A phenylalanine on a strand of the target, a PH domain-containing protein from Micromonospora, sits where loops from both chains of the starting antibody Fv converge.

Target: MASTALTADHLHIRFTAGERMWIRREHLTVPLTAVRDATAVTEPLRLARGARSGLAVSGFVKIGTWGVLGGPRQLVSARAGQPGLHLTVDRAVTGYDEILLSDPTAPTVADAIRHATRSRP

Starting design: VH: EVQLVESGGGLVQPGGSLRLSCAASGFTFSDYEMNWVRQAPGKGLEWVSYISDDGGYIYYADSVKGRFTISRDNAKNSLYLQMNSLRAEDTAVYYCARFGESSDGDSSDDDSYYWGQGTLVTVSS VL: DIVMTQSPLSLPVTPGEPASISCRSSQSLLVYDGLTFLDWYLQKPGQSPQLLIYLLSNRFSGVPDRFSGSGSGTDFTLKISRVEAEDVGVYYCMQLIPPLTFGQGTRLEIK

A model of the two together, with the target as the first chain:
């Protein structure tokens, strides 16, 4: 699973070696000014929609980019049995409309992101 | 109880067409990617086609590409295979199958792999 | 497409003795966080295929512990520690990376 680290100004997302094969990057740094919404979801696999460039193994994992032929462009690293972080982000800044990450601490991370974005001057 | 029931098989001449249906029940059909798999008499299993849960991604075996079309209707809990330009080598039992487990982690019928009973397609003059 | 190659294609065994079936993939199936996307199926005479082992080594619910799976990213083995009469049928390996592909099958028969 990808790991997240939240700073005052950025969310840093680091991908495992297995995820890098499909996402084609080691990390993604998202400025908090580019985050429009952050929620925790119980079934992140269900939120990936449309045509994809990446891996999908039914009921186990989705890794890569969804929405490549239309709809919201989603960066996805999701697996079964974990809650997930669902971010709505600025496409011009990040290259994606949404980011979906399985994370066992997703409720805490989502709350922290919302707090950091509300507290900005 | 999870059930997958295929129908629409039968005898057809080469060059003909058939449409197979698979009725799903006992699980949330729209949450699952679906497959068609076939088995010629006395032969091994051959994957035929795949469709993602929302229909946004579709894949075919090279042996059927251009001739077969997979589709689904999530409102009717149904999976379809339109088979055109049939050949003798398409003679097989056709299974619809759900592979993989539910993402919610609960132990249930939704967490299992399922195959239908199959429907026989015979392509013969 | 990932080619799956099984051996042997025919396996006569005496009840009570061990059996071993090999499967090889043309590409690694170990592609995400330690998961190997390989399943084993048994098709008993006149039946639909039934899952035995999923994700390399996990026994499916109700499968006896005499069945075990192991392997690397490209080389996989299904073992039956003590073959019983109800184990007769054709065994298939299948890889889960779309497009899905099967091995040719191994017919296990009692002698």

That residue is Phe60, part of a stretch from Val57 to Val61; a more polar patch runs from Arg49 to Arg52. Antibody residues carry H: (heavy) or L: (light) and are numbered sequentially along each chain, while target residues have no prefix. All structures and binding outcomes here are computed, not measured. Each trial is compared with the reference, the best design so far.

## Trial 1

H:glycine 56 to lysine alters a backbone hydrogen-bond partner of Ala51, H:glycine 100 to leucine a residue grazing Ser58 and Phe60, and L:leucine 96 to tyrosine one resting on Val57 and Phe60. The set is predicted to be severely damaging. No reliable pose emerges; all three residues grow, so crowding is possible.

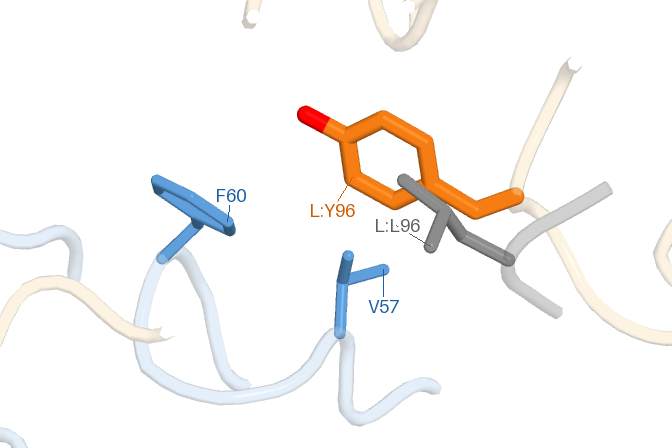
L:leucine 96 (gray) to tyrosine (orange), with target Val57 and Phe60 (blue). Dashes in these pictures mark polar contacts in a single prediction; the text counts only contacts that most of the models share.

## Trial 2

The replacements are H:tyrosine 57 to asparagine, against Arg52; L:phenylalanine 37 to tyrosine, against Val57 and Val61; and L:leucine 96 to arginine, against Val57 and Phe60. They are computed to be very unfavorable. Placement is uncertain, but burying a charge among hydrophobic side chains would be costly.

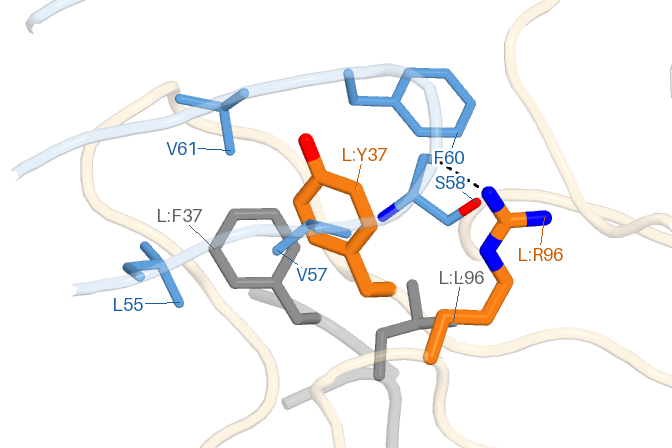
L:phenylalanine 37 to tyrosine and L:leucine 96 to arginine, near Val57, Phe60 and Val61.

## Trial 3

H:aspartate 54 to glutamate lengthens a residue hydrogen-bonded to the Gly50 backbone. H:serine 102 to threonine and H:aspartate 104 to asparagine alter residues without steady contacts. Together they are predicted to impair binding, with no dependable structure to explain why.

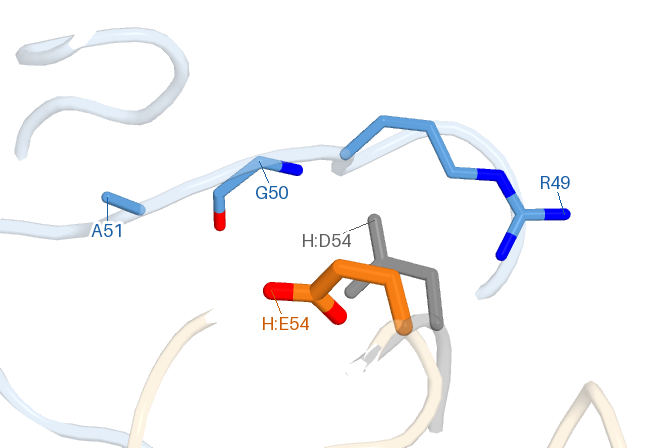
H:aspartate 54 to glutamate, beside Arg49, Gly50 and Ala51.

## Trial 4

H:serine 103 to leucine, where serine brushes Gly59 and Ala80, accompanies H:tyrosine 113 to phenylalanine, against Phe60. The pair is predicted to be highly damaging. Both remove a hydroxyl from CDR-H3, but the pose is too uncertain to show whether that matters.

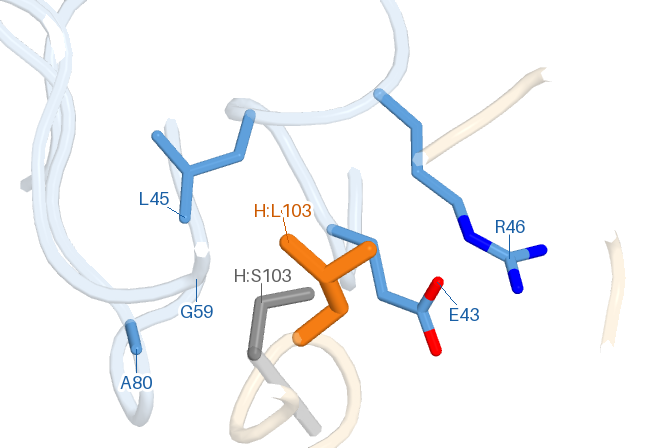
H:serine 103 to leucine, near Leu45, Gly59 and Ala80.

## Trial 5

H:aspartate 54 to leucine removes a hydrogen-bond partner of the Gly50 backbone, and L:aspartate 33 to leucine removes one for Thr16 and the Met1 backbone. This is predicted to impair binding greatly. The complex is poorly defined, though leucine's inability to make those bonds is a plausible cause.

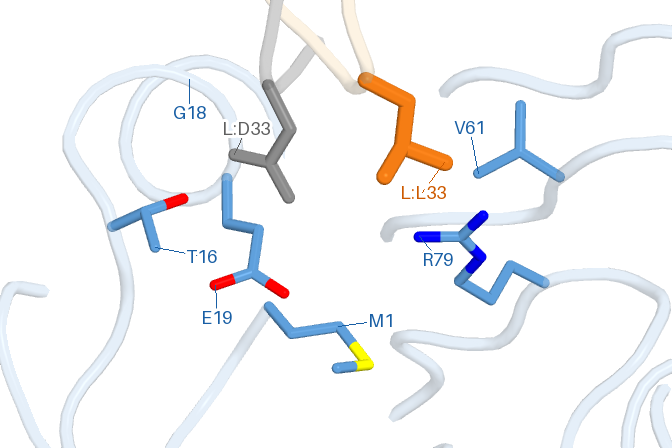
L:aspartate 33 to leucine, with Met1, Thr16 and Glu19.

## Trial 6

H:tyrosine 57 to threonine takes the ring off Arg52, H:aspartate 104 to alanine trims a residue without steady contact, and L:proline 98 to phenylalanine enlarges one skimming Arg52 and Ala56. The result is computed to be strongly unfavorable. No trustworthy pose results; losing proline might reshape CDR-L3.

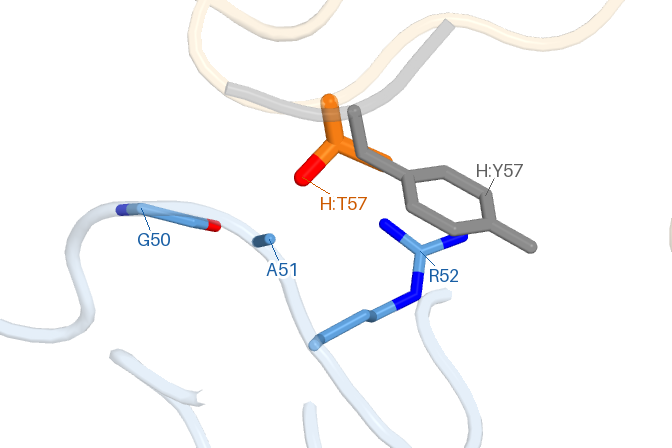
H:tyrosine 57 to threonine near Arg52, overlaid on the reference pose.

## Trial 7

This trial combines H:tyrosine 57 to phenylalanine, on Arg52; H:serine 103 to phenylalanine, just reaching Gly59 and Ala80; and L:leucine 96 to isoleucine, on Val57 and Phe60. Although two replacements are conservative, the set is predicted to be very damaging. Without a settled pose, the cause stays open.

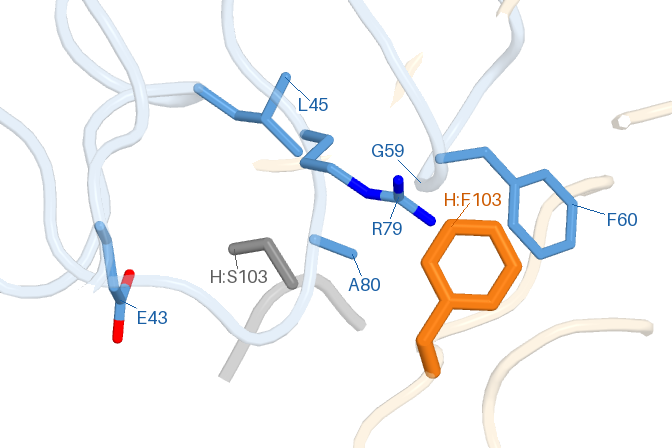
H:serine 103 to phenylalanine near Gly59 and Ala80, overlaid on the reference pose.

## Trial 8

H:glutamate 33 to tryptophan enlarges a residue lying against Ser58, while L:aspartate 33 to lysine reverses the charge bonded to Met1 and Thr16. These are predicted to impair binding severely. New contacts cannot be assigned, but crowding or lost hydrogen bonds could be responsible.

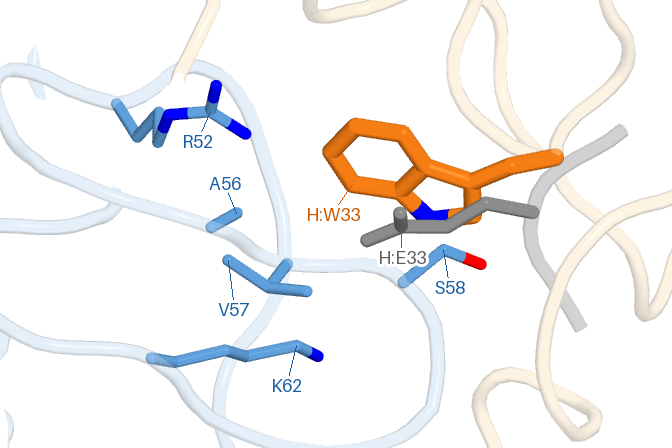
H:glutamate 33 to tryptophan, with Arg52, Ser58 and Lys62.

## Trial 9

H:glutamate 33 to aspartate shortens the residue against Ser58, H:tyrosine 57 to asparagine removes the ring on Arg52, and H:serine 103 to tyrosine enlarges the residue brushing Gly59 and Ala80. The combination is predicted to be advantageous and becomes the reference.

H:Asp33 now hydrogen-bonds to Ser58. H:Asn57 bonds to the backbone of Gly50 and Arg52, and H:Tyr103 lies against Leu45, Arg46 and Gly59. Short polar side chains seem to suit these target loops, and the new contacts may together outweigh the lost bond between H:Gly56 and Ala51.

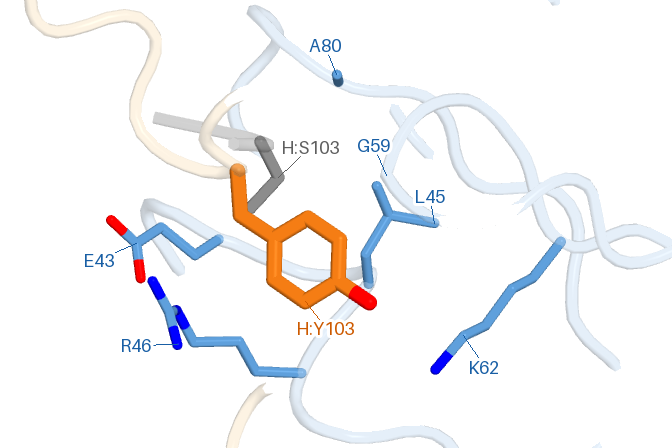
H:serine 103 to tyrosine, among Leu45, Arg46 and Gly59.

## Trial 10

H:aspartate 33 to tyrosine exchanges the hydrogen-bond partner of Ser58, and H:glycine 100 to histidine adds a ring where glycine skirts Ser58, Gly59 and Phe60. The pair is computed to be highly unfavorable and gives no reliable pose. Together with trials 1 and 8, this suggests limited room around Ser58.

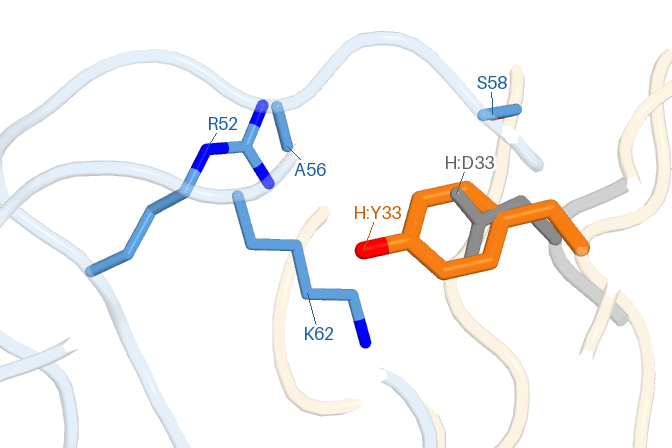
H:aspartate 33 to tyrosine near Ser58 and Lys62, overlaid on the reference pose.

## Trial 11

H:glycine 56 to proline and L:leucine 35 to tryptophan alter residues in faint contact, the first with Gly50 and Ala51, the second with Val61. They are predicted to improve binding, and both are carried forward.

H:Pro56 nestles against Gly50 and Ala51, and L:Trp35 against Phe60 and Arg79, while H:Tyr103 moves to Ala80 and Gly81. Proline may stiffen CDR-H2, and a broad indole suits both aromatic and arginine neighbors, though neither effect is isolated.

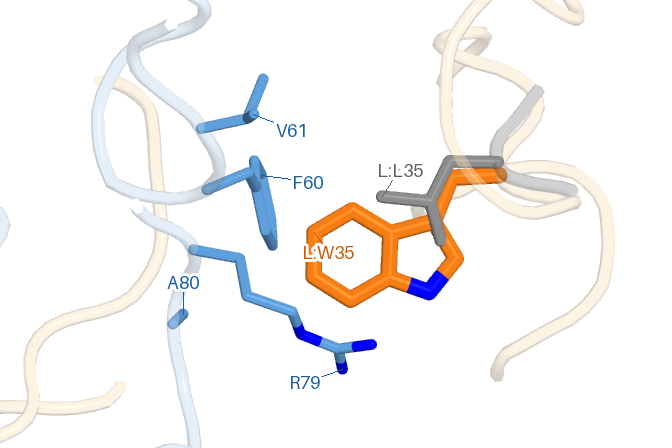
L:leucine 35 to tryptophan, beside Phe60, Val61 and Arg79.

## Trial 12

The replacements are H:tyrosine 103 to leucine, on Ala80 and Gly81; L:tyrosine 32 to arginine, on Val61, Ile63 and Arg79; and L:leucine 55 to isoleucine, on Phe60. They are predicted to be severely damaging.

L:Arg32 gains a salt bridge to Glu19 and a hydrogen bond to Ser77, H:Leu103 meets Leu45, Arg46 and Gly59, and L:Ile55 stays on Phe60. However, the pose shifts, and L:Tyr54 and L:Leu96 lose Phe60. The new polar contacts apparently cannot compensate.

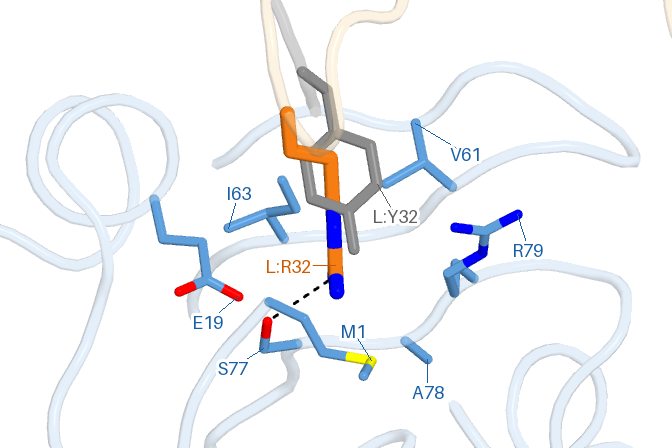
L:tyrosine 32 to arginine, with Glu19, Val61, Ile63 and Ser77.

## Trial 13

H:tyrosine 50 to isoleucine removes a hydrogen bond to Arg52, and H:glutamate 101 to glycine removes a side chain resting on Phe60. This is computed to be favorable, giving a new reference.

H:Ile50 only grazes Ser58, but H:Tyr59 takes over bonding to Arg52, and H:Gly101 makes a backbone-to-backbone hydrogen bond with Ser58. H:Tyr103 returns to Leu45, and H:Tyr113 leaves Phe60. The gain may reflect closer main-chain pairing with the target loop.

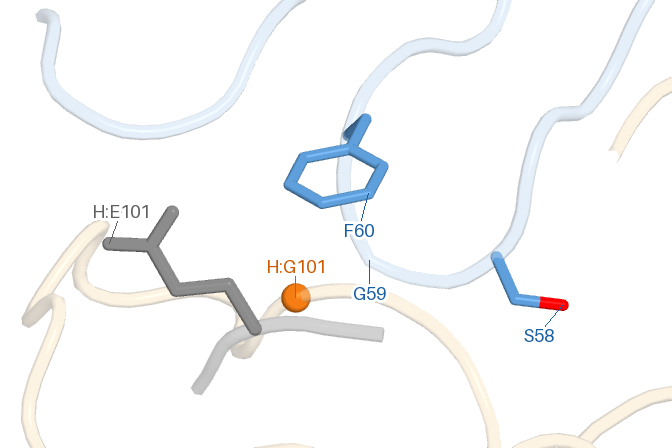
H:glutamate 101 to glycine, alongside Ser58, Gly59 and Phe60.

## Trial 14

H:tyrosine 103 to glycine deletes a side chain that touches Glu43, Leu45, Arg46 and Gly59 and hydrogen-bonds to Lys62. L:leucine 55 to valine shortens a neighbor of Phe60. The pair is predicted to be tolerated, with little change, so the reference stays.

H:Gly103 pairs with the Gly59 backbone, L:Val55 keeps Phe60, H:Asp31 settles against Arg46, and L:Asp33 no longer sits close to the like-charged Glu19. These changes may offset the missing ring.

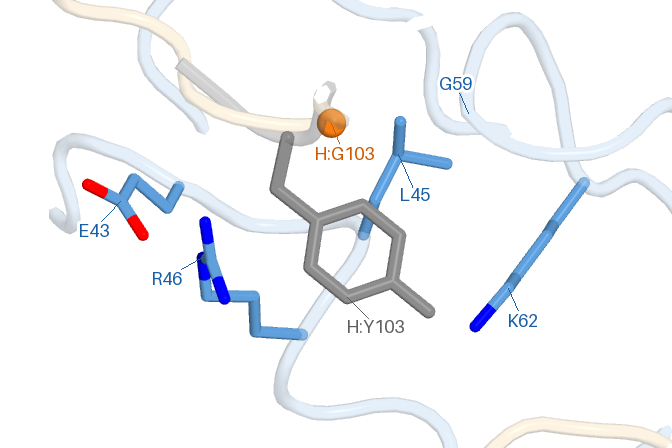
H:tyrosine 103 to glycine, with Leu45, Gly59 and Lys62.

## Trial 15

H:glycine 101 to glutamate and H:tyrosine 103 to serine restore starting residues, at the Ser58 backbone bond and the contacts around Leu45 and Lys62 respectively. The reversion is computed to be unfavorable. Both residues make only glancing contact, although H:Tyr113 regains Phe60. Losing the backbone bond and the ring together probably explains it.

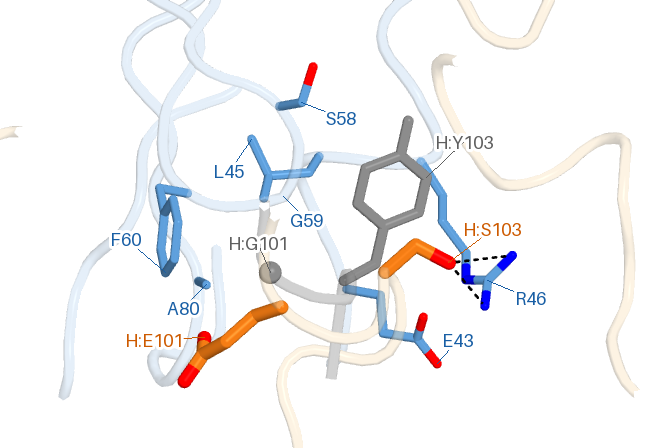
H:tyrosine 103 to serine and H:glycine 101 to glutamate, near Glu43, Ser58 and Phe60.

## Trial 16

H:glycine 101 to tyrosine adds a ring at the Ser58 backbone bond, and L:phenylalanine 37 to tyrosine adds a hydroxyl against Val57, Phe60 and Val61. They are predicted to impair binding sharply.

H:Tyr101 keeps the bond and reaches Phe60, but L:Tyr37 loses Val61, and H:Tyr103 leaves Leu45, Arg46 and Gly59. The hydroxyl, also present in trial 2, may fit this hydrophobic patch poorly, or the new ring may displace CDR-H3.

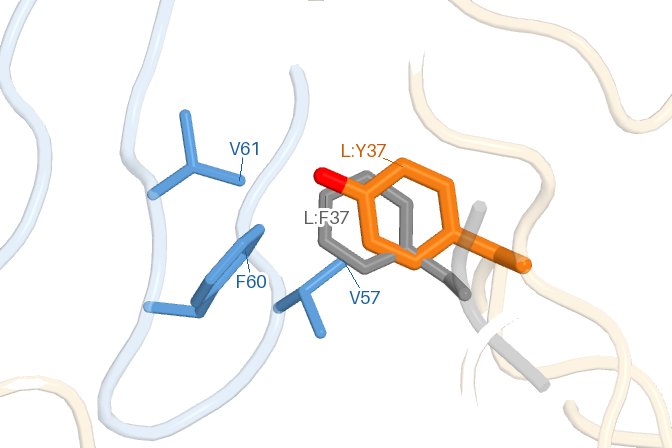
L:phenylalanine 37 to tyrosine, with Val57, Phe60 and Val61.

## Trial 17

H:glycine 101 to glutamate, at the Ser58 backbone bond, joins L:leucine 96 to aspartate, against Val57 and Phe60. The outcome is computed to be very unfavorable.

H:Glu101 trades the bond for contact with Phe60, L:Asp96 scarcely reaches Val57, and H:Tyr103 loses its bond to Lys62. Putting a carboxylate in place of hydrophobic packing is a likely contributor.

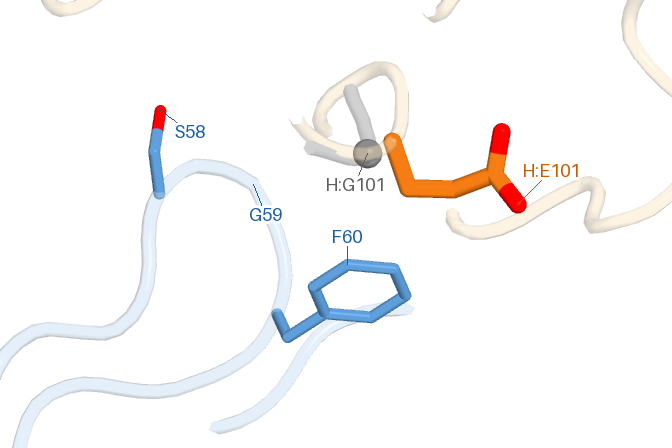
H:glycine 101 to glutamate, beside Ser58, Gly59 and Phe60.

## What the target wants

The best design comes from trial 13 and includes the replacements from trials 9 and 11. Together they are predicted to improve binding greatly over the start, with a confidently modelled interface.

Final design: VH: EVQLVESGGGLVQPGGSLRLSCAASGFTFSDYDMNWVRQAPGKGLEWVSIISDDGPNIYYADSVKGRFTISRDNAKNSLYLQMNSLRAEDTAVYYCARFGGSYDGDSSDDDSYYWGQGTLVTVSS VL: DIVMTQSPLSLPVTPGEPASISCRSSQSLLVYDGWTFLDWYLQKPGQSPQLLIYLLSNRFSGVPDRFSGSGSGTDFTLKISRVEAEDVGVYYCMQLIPPLTFGQGTRLEIK

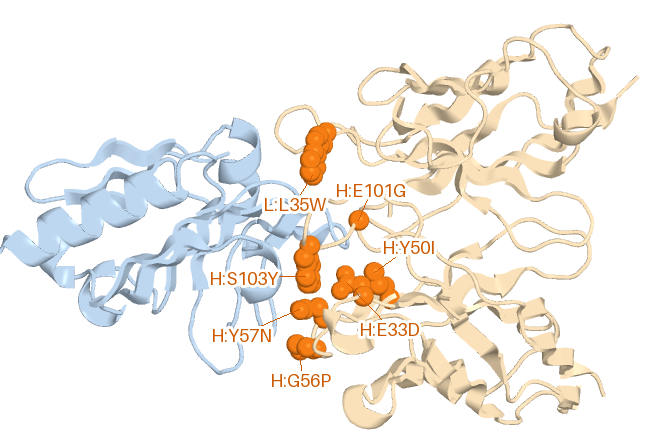
The final complex, with the target pale blue, the binder pale orange and side chains differing from the start as orange spheres.

The predictions favor a hydrophobic, largely aromatic collar around Phe60 and its neighbors Val57 and Val61, built from L:Trp35, L:Phe37, L:Tyr54, L:Leu55 and L:Leu96. L:Tyr32 extends it to Ile63 and Arg79.

On the heavy chain, they favor compact residues that hydrogen-bond to target loops: H:Asp33 and the H:Gly101 backbone at Ser58, and H:Asp54 and H:Asn57 along Gly50 to Arg52, flanked by H:Pro56 and H:Tyr59. H:Tyr103 covers the Leu45 patch, though glycine there is tolerated alongside L:Val55.

They disfavor charge at L:96, a hydroxyl at L:37, bulk at H:33 or H:100, and new salt bridges that come at the expense of Phe60 packing. Because every trial combines replacements, these position-level preferences remain inferences.